# Fitting a Minibinder to the Surface of MurF

A surface that mixes hydrophobic and charged groups poses a chemical problem: a binder must cover the former without stranding the latter away from water or a hydrogen-bond partner. Here that surface is formed by helices, strands and loops of an actinomycete MurF, the cell-wall enzyme UDP-N-acetylmuramoylalanyl-D-glutamyl-2,6-diaminopimelate-D-alanyl-D-alanyl ligase.

Target sequence: MTVIDDAYNANPDSMRAGLQALAWIAHQPEATRRSWAVLGEMAELGEDAIAEHDRIGRLAVRLDVSRLVVVGTGRSISAMHHGAVLEGAWGSGEATADHGADRTAVNVADGDAALALLRAELRPGDVVLVKASNAAGLGAVADALVADDTCGSVRP

Starting minibinder, 91 residues: GPIRITPNFPIESFKKFLKKYVPEKTAKVFEELMEELRKKAKEKNGVVEISREEFIEKLRKIFKKRGIKPSRSDLEMGMYIYVMLVLLQNQ

Predicted structure:
């Protein structure tokens, strides 16, 4: 798997750039891979916070990101998750129903819950973007994923 | 570590990405950098290796040469373009 660790700075422009890069990298016509966006709260948006988080959730779906994991609690995080569901992602993480698109959006309470989900569901070849403001504390998720990939590579 | 730019870099796909998501003036800066690196690779009959720091430095020089003060958004996209290049070489 490939991890793009940007868990220390997030604003609407950088979120869009990151998601666009993720989609381009993962969705090459010759070698399509699953794309994961593990996103936390953006900081310092003031009154625009709800709308901007909603827009990011919807963008992930429009870019055909395979798995959106929205990390945290509060109205901004709920808006991101709900925006993705309204745009067409499956909101429960239940992918057993075949709707023709394997796009899911789930909300988990914190980085530990996110890491547990990722360890259970990541596959070789998956591309993972981890992105949030530094205050969201997702650096540990990215670090753990990188360490897991290294340990997995050296096992006989 | 450093990325390796070859003459077969998928420049047309990259230009389509830039055209879709990046303002034209900024897109021209990124295109110029990639064309410069491709040209150097052709001249050396191989590859050009470039570190993250060298990539950002060259990018800033092209912005300055064109009289463009890069926005925060321009710099964020530049950092993600470097990530895209690193990941392409590992495919």
């Amino acid at each position: 798997m490939t991890v793009i660790d940007d868990a220390y700075n997030a604003n609407p422009d950088s979120m869009r750039a990151g998601l666009q890069a993720l989609a381009w990298i993962a969705h090459q016509p010759e070698a399509t891979r699953r794309s994961w966006a593990v996103l936390g709260e953006m900081a310092e948006l003031g009154e625009d916070a709800i709308a901007e988080h909603d827009r990011i959730g919807r963008l992930a779906v429009r870019l055909d990101v395979s798995r959106l994991v929205v990390v945290g609690t509060g109205r901004s995080i709920s808006a991101m998750h709900h925006g993705a569901v309204l745009e067409g992602a499956w909101g429960s993480g239940e992918a057993t129903a075949d709707h023709g698109a394997d796009r899911t959006a789930v909300n988990v309470a914190d980085g530990d819950a996110a890491l547990a989900l990722l360890r259970a569901e990541l596959r070789p070849g998956d591309v993972v973007l981890v992105k949030a403001s530094n205050a969201a504390g997702l650096g540990a998720v990215a670090d753990a994923l990188v360490a897991d990939d290294t340990c997995g590579s050296v096992r006989p | 570590g450093p990325i390796r730019i070859t003459p077969n870099f998928p420049i047309e796909s990259f230009k389509k990405f830039l055209k879709k998501y990046v303002p034209e003036k900024t897109a021209k800066v990124f295109e110029e950098l990639m064309e410069e690196l491709r040209k150097k690779a052709k001249e050396k009959n191989g590859v050009v290796e470039i570190s993250r720091e060298e990539f950002i430095e060259k990018l800033r020089k092209i912005f300055k040469k064109r009289g463009i003060k890069p926005s925060r958004s321009d710099l964020e996209m530049g950092m993600y373009i470097y990530v895209m290049l690193v990941l392409l070489q590992n495919q």

All structures and binding outcomes here are computed predictions, not measurements. Each step mutates the template, meaning the best design so far, and mutations carry forward only where stated.

## Helix 1 and the target's helical face

Step 1 puts histidine in place of binder Phe17, with essentially no predicted effect on binding. Phenylalanine lies against target Gln20 and Trp24, while the smaller, more polar histidine keeps only Trp24. Binder Leu88 also picks up target Gln28. Either ring appears adequate here.

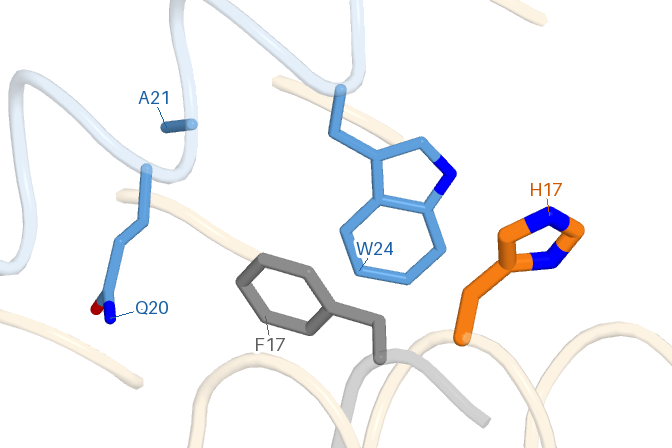
Histidine (orange) in place of binder Phe17 (gray), with target Gln20, Ala21 and Trp24 in blue. Here and below, any dashes link polar atoms that lie close in one sampled model; the discussion ignores those that don't recur across predictions.

In step 2, the variant with leucine in place of binder Phe14 shows a large gain in predicted affinity and becomes the template. Both side chains only graze target Trp24, so their own contacts do not explain the gain. Neighboring binder Ser13, however, now rests against Trp24 and makes a backbone hydrogen bond to it, suggesting that leucine lets helix 1 settle more snugly.

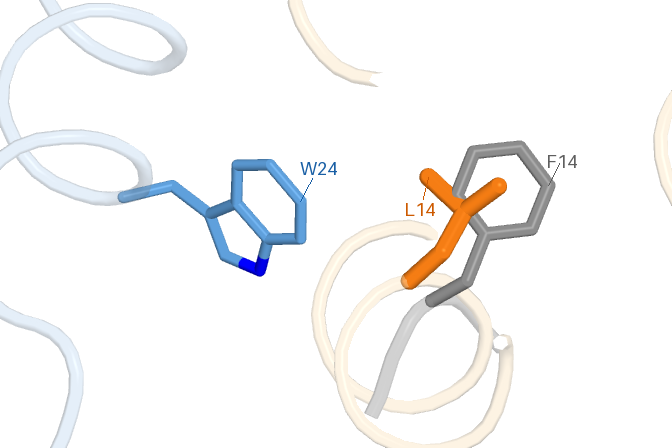
Leucine in place of binder Phe14, near target Trp24.

Step 3, phenylalanine in place of binder Tyr21, is predicted to be about neutral for binding. Both rings contact target Gln20 and Leu63, so the tyrosine hydroxyl seems dispensable.

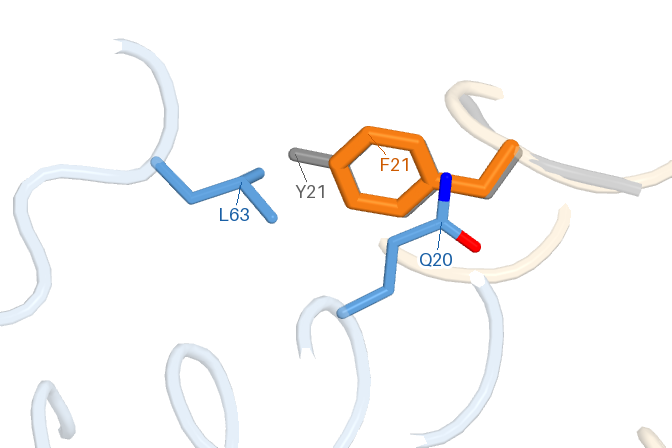
Phenylalanine in place of binder Tyr21, with target Gln20 and Leu63.

## The central patch and its flanks

Step 4 combines tryptophan in place of binder Arg52 with tyrosine in place of Glu76, and the predicted binding outlook is strongly negative. Arginine hydrogen-bonds to the backbone of target Arg155 and Pro156, at the chain's end, whereas tryptophan finds no lasting contact. Tyrosine keeps glutamate's contact with target Ser14, adds Asp13 and hydrogen-bonds to Asn11. Losing the hold on the target's tail may outweigh these additions, but the two mutations are not separated.

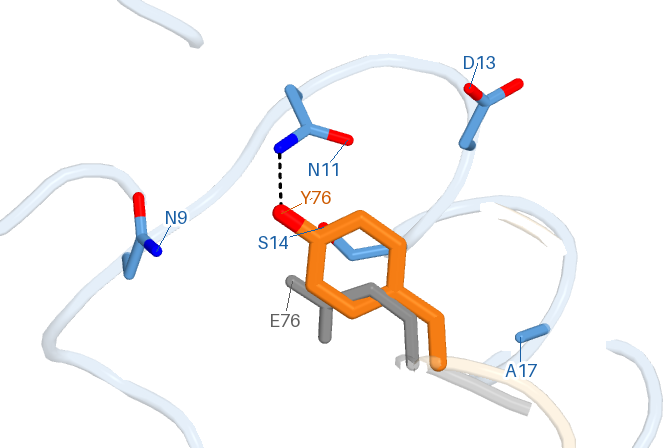
Tyrosine in place of binder Glu76, with target Asn11, Asp13 and Ser14.

Step 5 puts aspartate in place of binder Glu76 and glutamate in place of Val83; computed affinity declines steeply from the template. Originally, the glutamate touches target Ser14, and the valine meets target Val154 and Pro156. The variant cannot be placed reliably on the target. A carboxylate in valine's nonpolar surroundings is a plausible cause, though shortening position 76 may contribute.

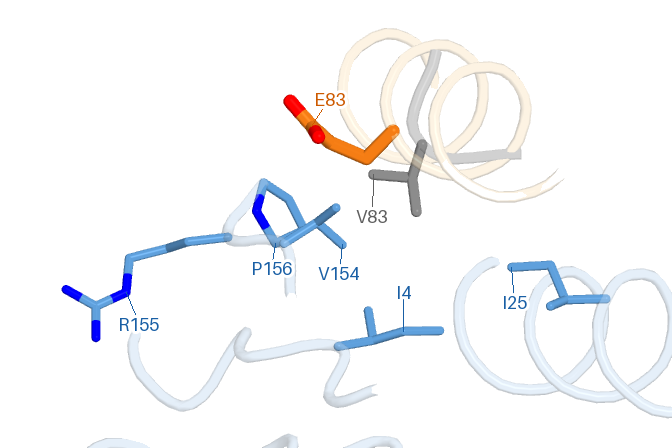
Glutamate in place of binder Val83, with target Ile4, Val154 and Pro156.

Step 6, histidine in place of binder Tyr21 and leucine in place of Tyr80, is expected to give much worse binding. In the template, Tyr21 lies on target Gln20 and Leu63. Binder Tyr80 covers target Ala17, Gly18, Ala21 and Pro156 and hydrogen-bonds to Asp6. Small helix residues leave room for a flat ring, and leucine supplies neither ring nor hydroxyl. With paired mutations and no dependable model of the complex, this explanation is tentative.

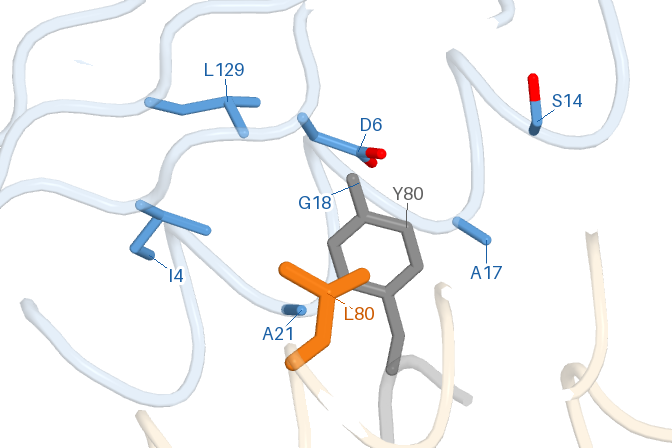
Leucine in place of binder Tyr80, with target Asp6, Ala17, Gly18 and Ala21.

Step 7, lysine in place of binder Arg52, has no appreciable predicted effect. Lysine loses the hydrogen bond to target Arg155 but still touches Pro156 and bonds to its backbone. A long, positively charged donor apparently suffices.

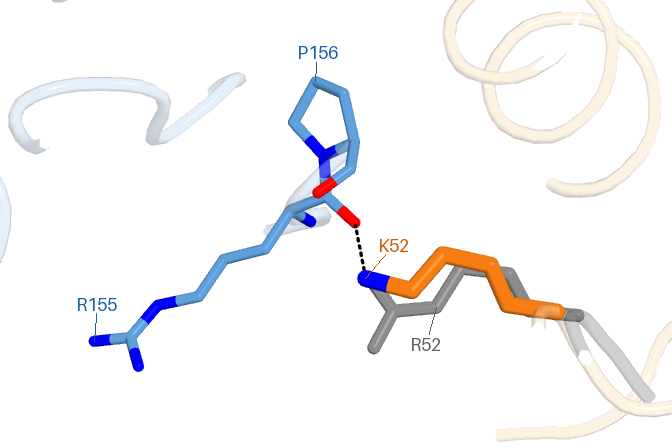
Lysine in place of binder Arg52, with target Arg155 and Pro156.

In step 8, the variant with tryptophan in place of binder Tyr80 loses predicted affinity. The larger ring additionally reaches target Ile4 and Leu129, but the hydrogen bond to Asp6 disappears, and binder Met79 leaves target Pro156. Extra nonpolar contact probably cannot repay the cost of covering a carboxylate while removing its partner.

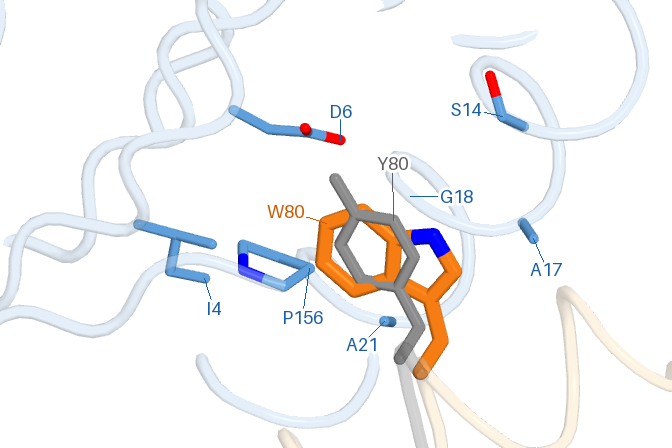
Tryptophan in place of binder Tyr80, with target Ile4, Asp6 and Pro156.

Step 9, alanine in place of binder Phe17 and glycine in place of Val83, is predicted to hurt binding severely. The mutations remove side chains that meet target Gln20 and Trp24, and Val154 and Pro156, respectively. Glycine may also loosen helix 4. No trustworthy bound arrangement emerges, and neither mutation can be blamed alone.

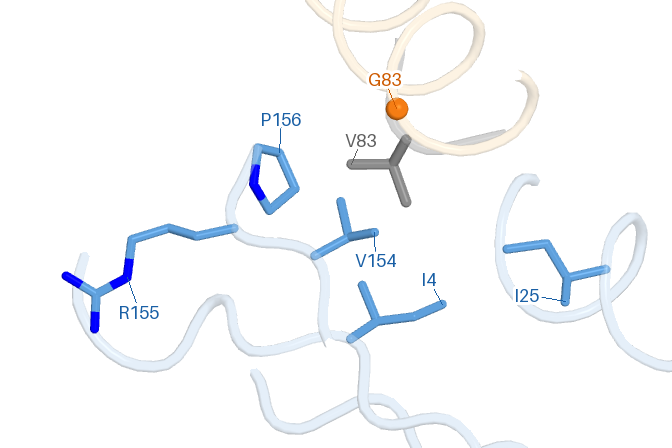
Glycine in place of binder Val83, with target Ile4, Val154 and Pro156.

For step 10, glutamine in place of binder Tyr21 and valine in place of Met77, the computed outlook is strongly negative. The template's tyrosine covers target Gln20 and Leu63, and its methionine reaches target Ala17; the variant's contacts are uncertain. Loss of the ring, or a shorter, beta-branched residue within a helix, could be responsible.

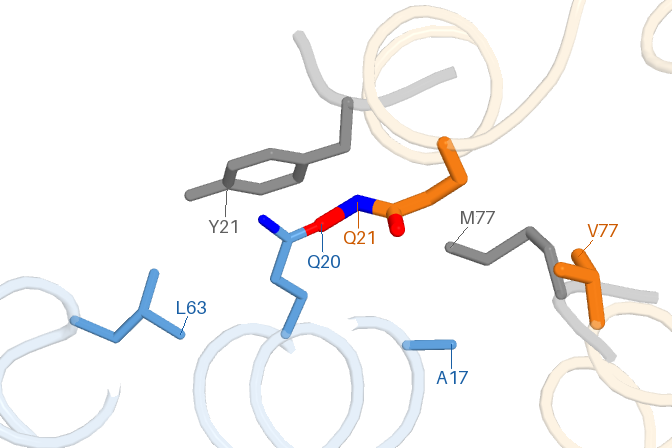
Glutamine in place of binder Tyr21 and valine in place of Met77, with target Ala17, Gln20 and Leu63.

Step 11 puts phenylalanine in place of binder Met84, and modelled affinity falls below the template's. Flexible methionine fits among target Ala21, Trp24 and Ile25. The rigid ring exchanges Ala21 for Gln28, and the binder shifts. Its helix 1 contacts rearrange and its Arg52 loses the hydrogen bond to target Pro156, suggesting that the ring does not fit the original space.

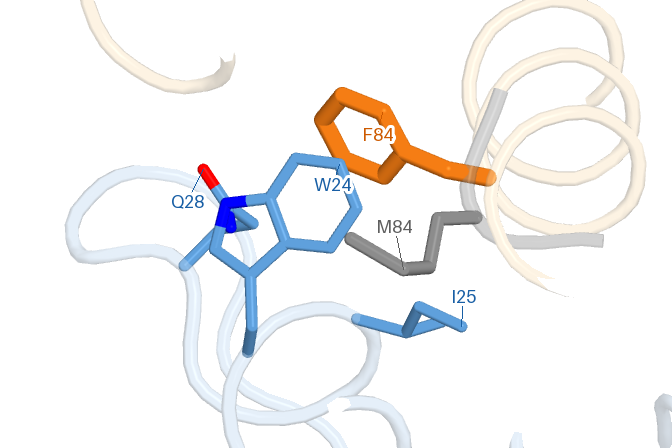
Phenylalanine in place of binder Met84 near target Trp24, Ile25 and Gln28, with the old binder overlaid on the new pose.

## The ends of helix 4

Step 12, aspartate in place of binder Glu53 and alanine in place of Leu87, is expected to give better binding, and both mutations enter the template. Neither residue at position 53 engages the target steadily. Leucine touches target Thr2, Ile4, Ile25 and Val154, whereas alanine keeps only Ile25. The contacts therefore do not explain the improvement; relief of crowding or an effect within the binder is possible.

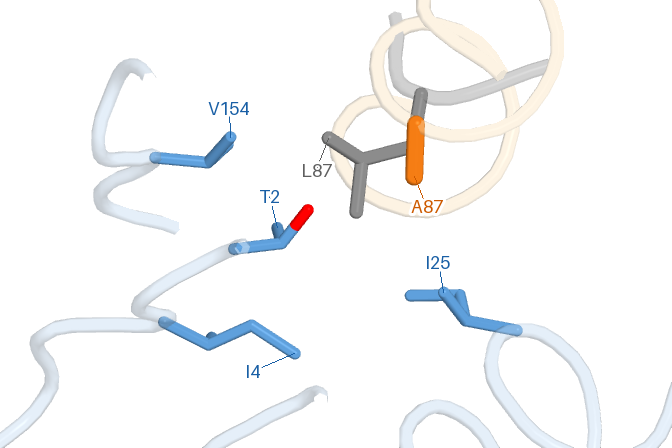
Alanine in place of binder Leu87, with target Thr2, Ile4, Ile25 and Val154.

Step 13, alanine in place of binder Arg72, has little or no predicted effect. Arginine's hydrogen bond to target Asn9 vanishes, and alanine makes no stable contact. Water may compete well enough to make that bond worth little.

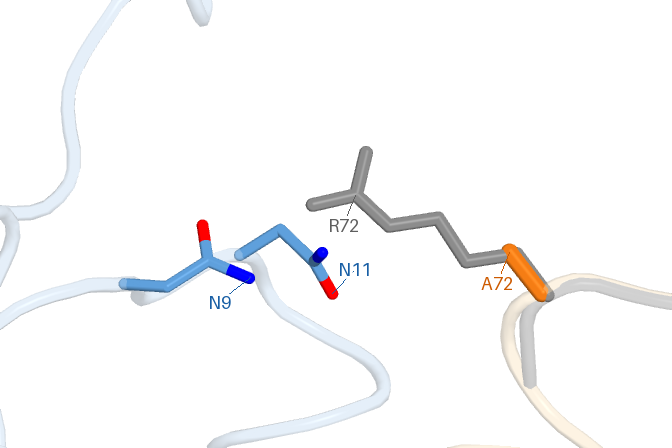
Alanine in place of binder Arg72, with target Asn9 and Asn11.

In step 14, the variant with isoleucine in place of binder Val86 roughly matches the template in predicted affinity. The added carbon turns a glancing contact with target Val154 into a fuller one, apparently too small a change to matter.

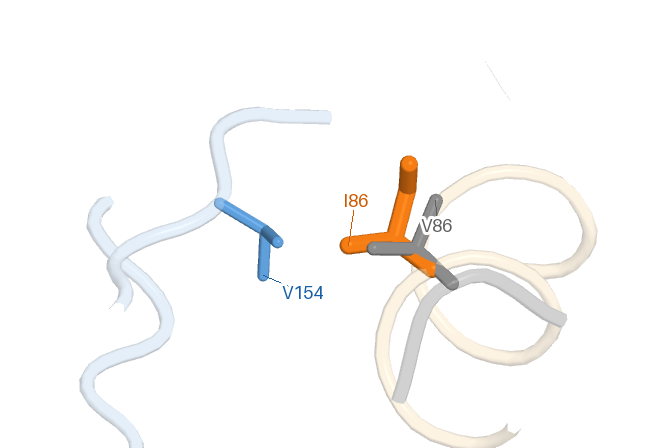
Isoleucine in place of binder Val86, beside target Val154.

Step 15, asparagine in place of binder Tyr80 and isoleucine in place of Val83, is predicted to hurt binding greatly. The model settles on no convincing complex. Asparagine is probably too short to cover target Ala17, Gly18 and Ala21 and reach Asp6 as tyrosine does. Isoleucine may also crowd valine's site among target Ile4, Val154 and Pro156.

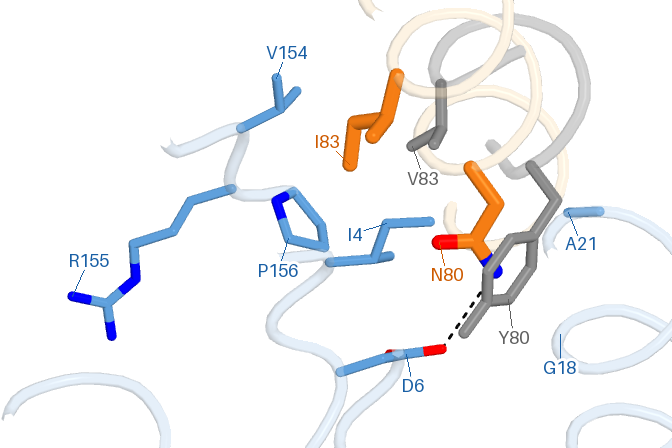
Asparagine in place of binder Tyr80 and isoleucine in place of Val83, with target Ile4, Asp6, Val154 and Pro156.

For step 16, alanine in place of binder Ser73 and lysine in place of Met79, the predicted outlook is positive, and both mutations are kept. Alanine still touches target Asp13 but gives up serine's hydrogen bond to it, while lysine, like methionine, rests on target Pro156. Binder Arg72 now forms a salt bridge with Asp13 and lies against target Asn11, which loses its hydrogen bond with binder Glu76. Binder Tyr21 also regains target Leu63. The new charge pairing may explain the gain, although neither mutation can be credited alone.

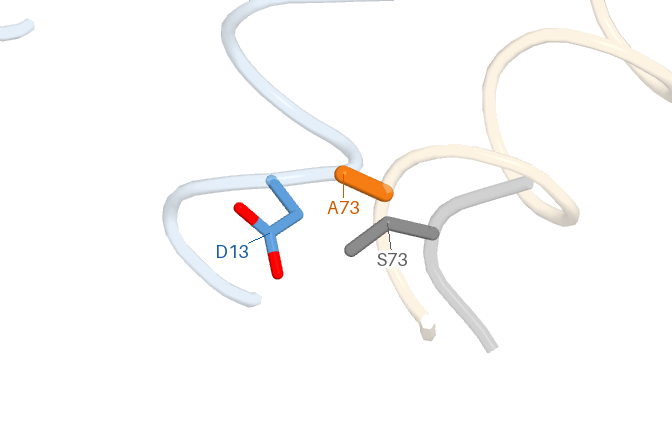
Alanine in place of binder Ser73, beside target Asp13.

## The whole interface

The best design carries Leu14, Asp53, Ala73, Lys79 and Ala87. Its interface is modelled with confidence, and its predicted binding is far better than that of the starting design.

Final sequence: GPIRITPNFPIESLKKFLKKYVPEKTAKVFEELMEELRKKAKEKNGVVEISRDEFIEKLRKIFKKRGIKPSRADLEMGKYIYVMLVALQNQ

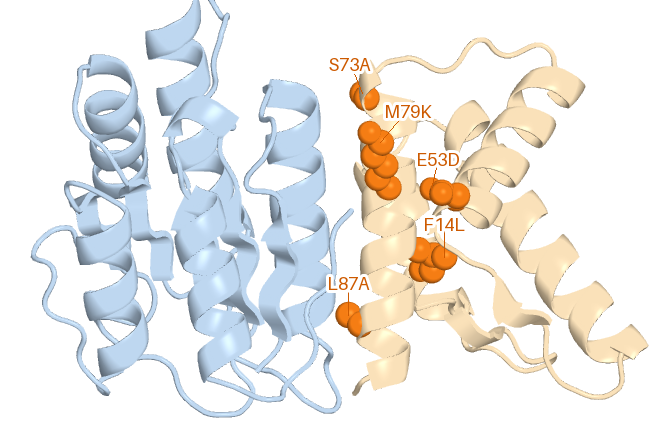
The final complex, with the target pale blue, the binder pale orange and the mutated side chains as orange spheres.

The predictions favor a binder centered on helix 4. Tyrosine at position 80 covers the target's small helix residues and hydrogen-bonds to its Asp6, and flexible methionine at 84 fits beside target Trp24. Nonpolar binder Val83 and Met77 appear worth keeping, although they change only in paired mutations.

Around this center, the predictions favor leucine over phenylalanine at binder position 14, next to the Ser13 that holds target Trp24. They accept either ring tried singly at 17 and at 21, and arginine or lysine at 52 for the target's tail. Alanine at 87 with aspartate at 53, and alanine at 73 with lysine at 79, are favored as pairs. The changes to avoid are bulkier rings at 80 or 84 and, less certainly, a nonaromatic residue at 80, charge or glycine at 83, and loss of the long, positive side chain at 52.